How does a small protein hold a surface where oily side chains lie among charged ones? Covering the hydrophobic groups is favorable, but every polar group that loses its water needs a new partner. That is the problem posed by the flagellar assembly factor FliW from Paenibacillus.

Here is the target sequence: MSHQGNDIGTRLIESKSYGALEVTDNQIYHLELGVIGVSSIHEYALIPLEDTPFHLLHALNEDVSFITISAYETVKDYHFEINDEVVELLQVQNPEEILVLLIVNIQEDQLYLNLKAPILLAPTSRQACQFIIHDQDLPIRHLLQRKGE

And here is our starting minibinder, 92 residues long: SLPGYEEAKQAGLRGDLEGFLRAFKRFKRELRKAIGKEEAERLIPFYILELALYYYFEPDPDYEDEDTQTLDYKDKKWHLRPLRRRVPKKKQ

A model of the two together, with the target as the first chain:
Amino acid sequence: MSHQGNDIGTRLIESKSYGALEVTDNQIYHLELGVIGVSSIHEYALIPLEDTPFHLLHALNEDVSFITISAYETVKDYHFEINDEVVELLQVQNPEEILVLLIVNIQEDQLYLNLKAPILLAPTSRQACQFIIHDQDLPIRHLLQRKGE
Amino acid sequence: SLPGYEEAKQAGLRGDLEGFLRAFKRFKRELRKAIGKEEAERLIPFYILELALYYYFEPDPDYEDEDTQTLDYKDKKWHLRPLRRRVPKKKQ
Repeated sequence: MSHQGNDIGTRLIESKSYGALEVTDNQIYHLELGVIGVSSIHEYALIPLEDTPFHLLHALNEDVSFITISAYETVKDYHFEINDEVVELLQVQNPEEILVLLIVNIQEDQLYLNLKAPILLAPTSRQACQFIIHDQDLPIRHLLQRKGE
Repeated sequence: SLPGYEEAKQAGLRGDLEGFLRAFKRFKRELRKAIGKEEAERLIPFYILELALYYYFEPDPDYEDEDTQTLDYKDKKWHLRPLRRRVPKKKQ
């Protein structure tokens, strides 16, 4: 089936950095609390960056986006507790429903991860939030290290 | 292919960050010359993310990359999108 005009729930995002991005409704997440620095933006699409382990989290109606990667792909022993307010916001019953994404910043051609404030996604409810881990001394700019270093 | 890209990939595969950064700096220069600064700046992040595979995710000859899967809405259900993963070549 052609995805031009024939796909149910398809919409187009115009991005200055990425061009035209076609997304389906099941890629769209509601971030009730938004993202730090742009907290008034609540609707994002999660878009794979083909041939990489990264995903783009791009606002539906504004030219705002974040590069993300699963914490599973990059860090070991990354764990934290979430409170009941977060569980209720995500509408989940168990922790396996939650995907943990880290925002990636590119500086001086190197990758830095925000370990302090992951984005938590619940695909079953299409809810997500940025959660700040207060009870650990985690960096907001962790230089991604070569595996085994 | 433009000068610097393959060199950056090879430096990444051998774990040579300094070599990678040097080669990528050369690649950026050649890219800007080839397509202009505005278009080059749009594409440079993609090249960094593409090359990240070779530096941050050490290759294992017993493993290969698995393609990402698109969610299939037409079945009236959706599945968790698997992230790009390295899978064993000889497993199963």

All the structures and outcomes we will discuss are computed, not measured. At the start, the binder's helices meet hydrophobic target residues such as F54, I67 and L111. Each candidate makes substitutions in the best design so far and is compared with it.

We begin in the binder's first strand with Y73→N, a variant predicted to bind about as strongly. The tyrosine only grazes target N26, and the asparagine's position is uncertain, so there seems little to lose. We keep the tyrosine.

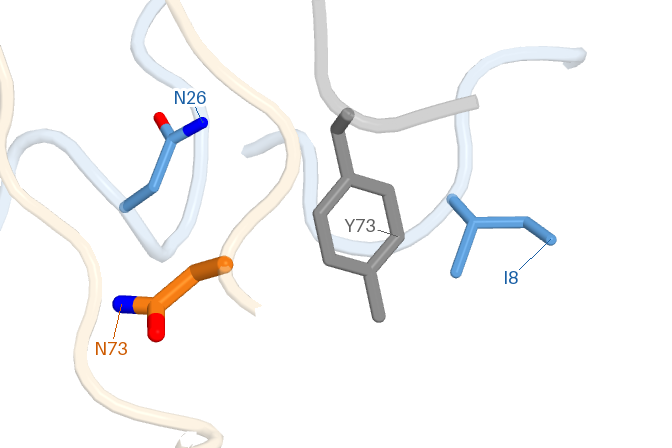
Y73→N near target I8 and N26, with the old side chain gray, the new one orange and target residues blue. In every panel, a dashed line is a polar contact in that particular model; some don't hold up in repeat predictions, and the text doesn't count them.

Next is P82→I, in the second strand. As far as predicted binding goes, it is highly beneficial. Proline has no consistent partner, whereas isoleucine lies against target Y72, Y78 and V100 and makes a backbone-to-backbone hydrogen bond with Y78. Proline lacks an amide hydrogen and suits strands poorly, so removing it plausibly lets this strand pair with the target. Binder R81 also gains a salt bridge to target D77. We carry I82 forward.

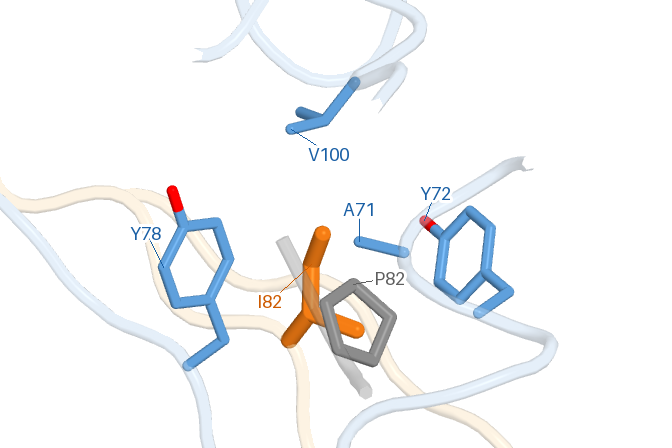
P82→I with target A71, Y72, Y78 and V100.

With D67→V, in the first strand, modelled engagement with the target intensifies greatly. Both residues touch target Y72, but valine adds a backbone hydrogen bond to it. Binder I82 and R84 now reach target V75, while binder Q69 and I82 leave Y72. Valine favors strands and is probably a better neighbor for an aromatic ring than a carboxylate is. We keep V67 too.

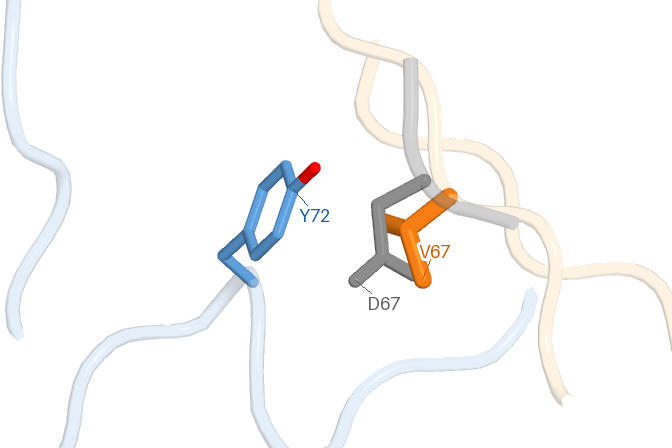
D67→V beside target Y72.

Further along that strand, the L71→E variant is expected to bind less strongly. Leucine rests on target P95. Glutamate keeps that contact but brings its negative charge close to target E96, and repulsion is a likely cause. The hydrogen bonds from binder Y73 and W78 to target D84 also disappear. Leucine stays.

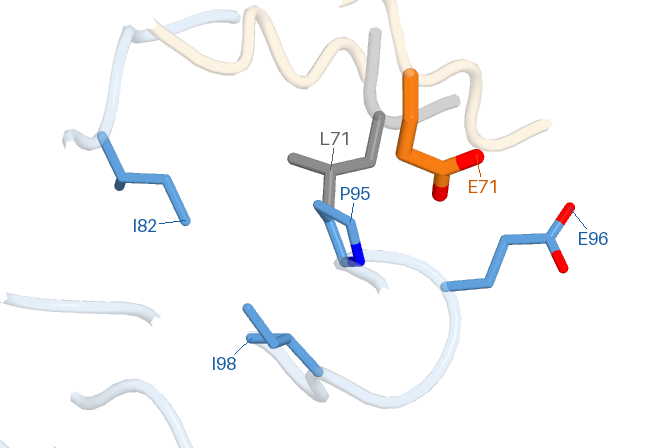
L71→E among target I82, P95, E96 and I98.

Now to the third helix and L53→P, which is detrimental to predicted binding. Leucine touches target T52 and P53, while proline meets target Q145 instead. Binder Y55 loses its backbone hydrogen bond to target R146, and binder Y56 comes away from target L111 and L144. Proline may distort the helix and displace these neighbors, and we leave it behind.

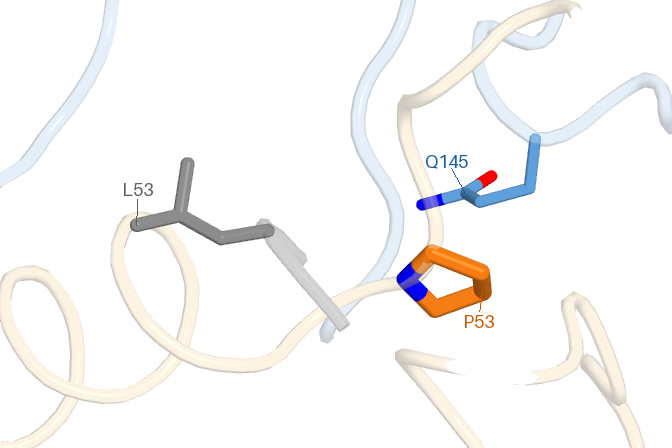
L53→P with target Q145.

The next candidate is R42→Q/F57→Q, and its modelled engagement fades. Binder position 42, in the third helix, only brushes the target either way. Binder F57, in the following loop, nestles against target P53, I69 and L144, whereas glutamine merely skims target K147. Lost hydrophobic packing is the likelier explanation, though the two effects are not separated. Neither substitution is kept.

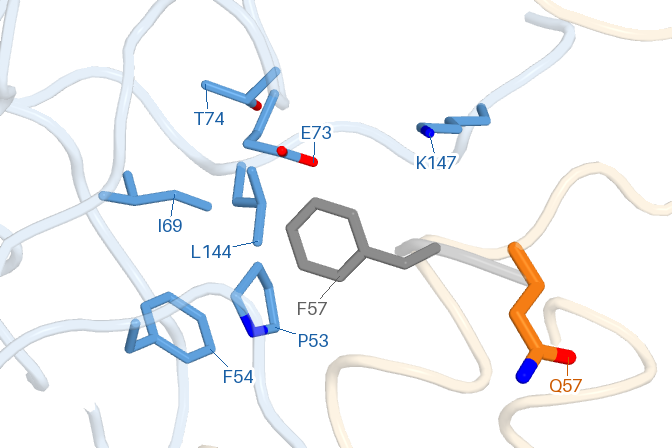
F57→Q with target residues including P53, I69, L144 and K147.

In the first helix, the L13→K variant is predicted to bind about as strongly. Both residues hydrogen-bond to target R146 through their backbone, which presumably makes the side chain unimportant. We stay with leucine.

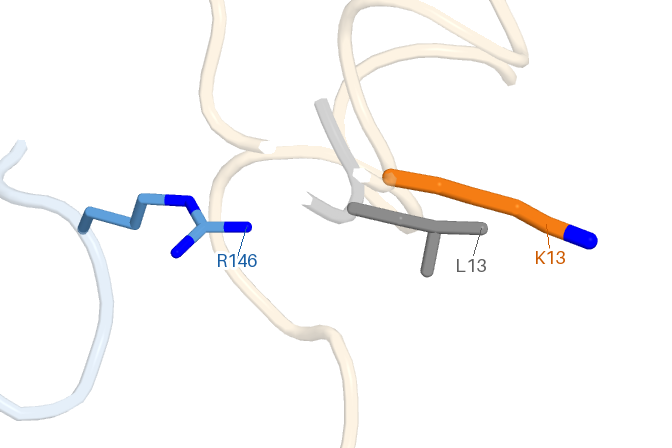
L13→K beside target R146.

What about Y73→R/R81→L, one in each strand? For computed binding, the pair is severely detrimental. Binder Y73, which by now touches and hydrogen-bonds to target D84, gives way to an arginine that forms a salt bridge there. Leucine at 81 still contacts target H79 but loses the salt bridge to target D77. Either change could be responsible, so we can only reject them together.

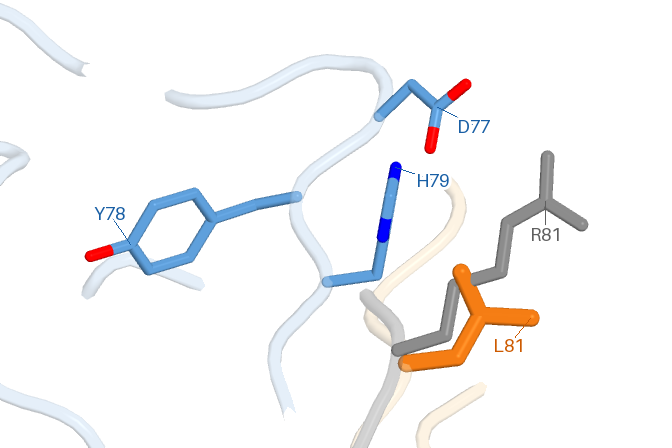
R81→L with target D77, Y78 and H79.

With L71→M, engagement is expected to remain steady. Methionine preserves the contact with target P95 and also reaches target I98. Unlike glutamate, it brings no charge toward target E96, which may be why it is tolerated. The best design so far is unchanged.

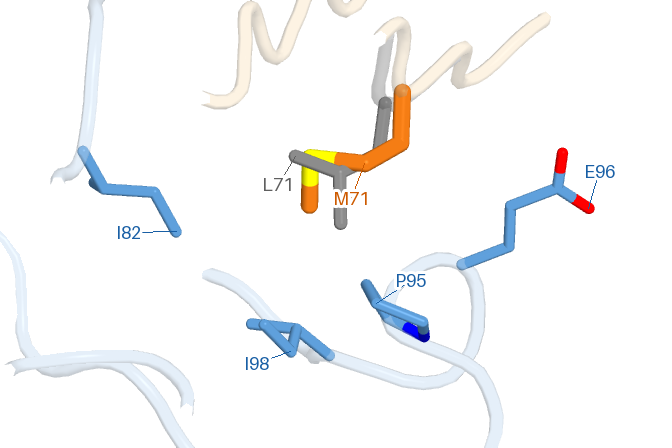
L71→M among target I82, P95, E96 and I98.

Back in the third helix, I48→L/L53→V is beneficial for predicted binding. Leucine at 48 retains target I106 and D109 and adds target L111. The smaller valine at 53 keeps target T52 but releases target P53. A closer fit against L111 is a reasonable guess, although neither substitution is tested alone. Both go forward.

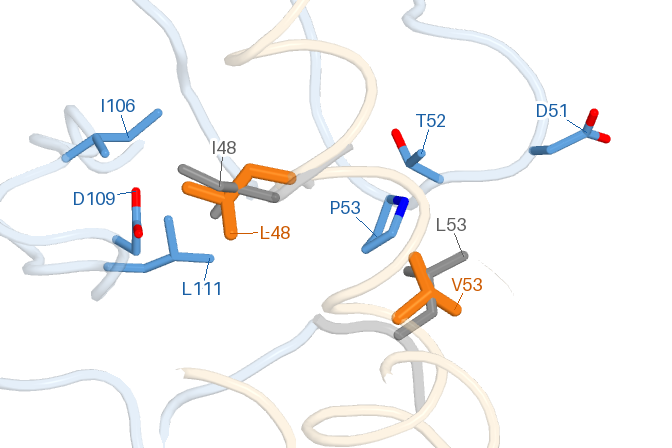
I48→L/L53→V with target residues including T52, P53, I106, D109 and L111.

From there, the V53→Y/F57→Q variant is predicted to bind less strongly. Tyrosine touches target P53 in place of T52, and glutamine gives up the phenylalanine's contacts with target P53, F54, I69 and L144. Suspicion again falls on the missing phenylalanine, though the bulky tyrosine may contribute. We take neither.

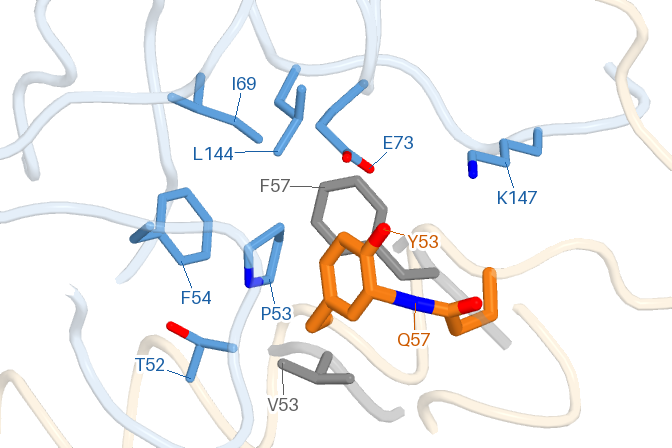
V53→Y/F57→Q with target residues including T52, P53, F54, I69 and L144.

For E58→P/I82→T, modelled engagement holds steady. In the binder's loop, glutamate has no lasting contact, while proline leans on target R146. Threonine at 82 trades target A71, V75 and V100 for Y72, yet preserves the backbone bond with target Y78. Neighboring contacts are both gained and lost, so effects may cancel, but the result fits the idea that strand pairing matters most here. We retain E58 and I82.

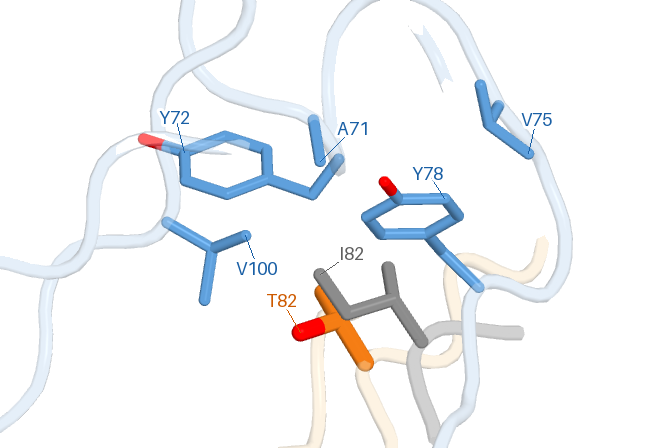
I82→T with target A71, Y72, V75, Y78 and V100.

In the first strand, D65→S/L71→T is neutral as far as predicted binding goes. Serine forfeits a salt bridge with target K147, and threonine touches target E96 as well as P95. Binder W78 loses its hydrogen bond to target D84, just as with glutamate at 71, which suggests that charge was the trouble in that earlier candidate. This pair is not adopted.

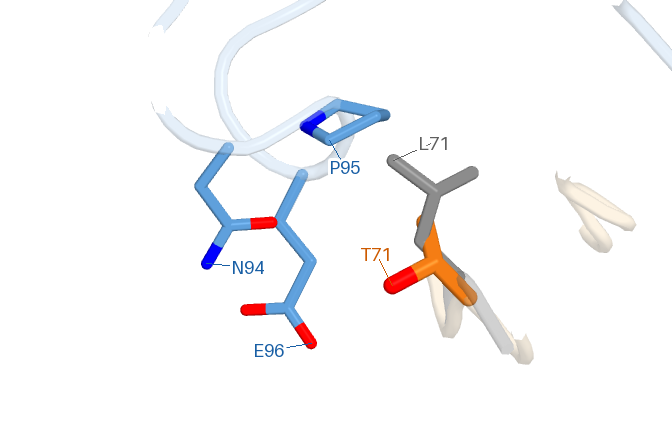
L71→T near target N94, P95 and E96.

The V53→L/F57→V variant is expected to bind less strongly. Leucine regains target P53, but valine at 57 leaves the hydrophobic patch and scarcely reaches target K147. Binder Y56 also loses target L111. A small hydrophobic residue apparently cannot replace the ring, although reversing position 53 may share the blame. We set both aside.

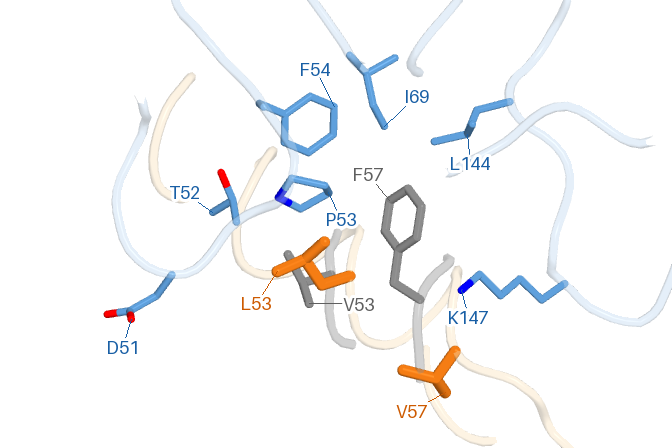
V53→L/F57→V with target residues including T52, P53, F54, I69 and L144.

With K77→M, in the second strand, computed engagement stays about level. Lysine touches target E81 and forms a salt bridge with it, while methionine lies along target E81, I82 and N83. The broader packing may offset the lost charge pair. Lysine remains.

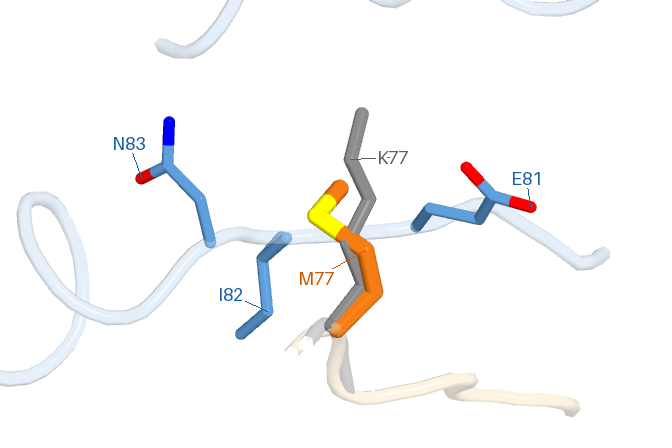
K77→M beside target E81, I82 and N83.

So the best design overall carries I48→L/L53→V/D67→V/P82→I. It is predicted to bind far better than the start, with a confidently modelled interface.

Here is its sequence: SLPGYEEAKQAGLRGDLEGFLRAFKRFKRELRKAIGKEEAERLIPFYLLELAVYYYFEPDPDYEDEVTQTLDYKDKKWHLRILRRRVPKKKQ

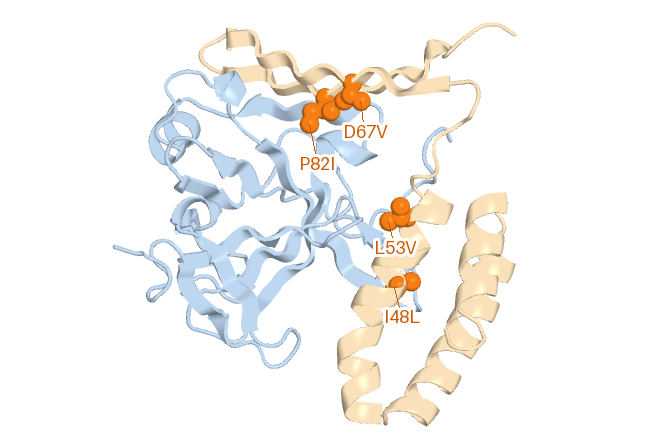
The whole final complex, with the target pale blue, the binder pale orange and side chains that differ from the start as orange spheres.

What, then, does FliW want from a binder? The predictions favor a strand whose backbone, at binder positions 78, 80, 82 and 84, pairs with target I82, F80, Y78 and K76. They favor a strand-forming residue such as isoleucine at binder 82, and valine over aspartate at binder 67, against target Y72. On the helical side, they favor hydrophobic packing: binder L48 and V53, taken together, and a large aromatic at 57 covering target P53, F54, I69 and L144. Binder Y73 and R81, facing target D84 and D77, are best preserved as a pair.

Binder positions 13 and 77 appear more forgiving, and 71 accepts the uncharged side chains tried. What the predictions disfavor is proline at binder 53 or 82, a negative charge beside target E96 and, probably, a smaller side chain in place of binder F57.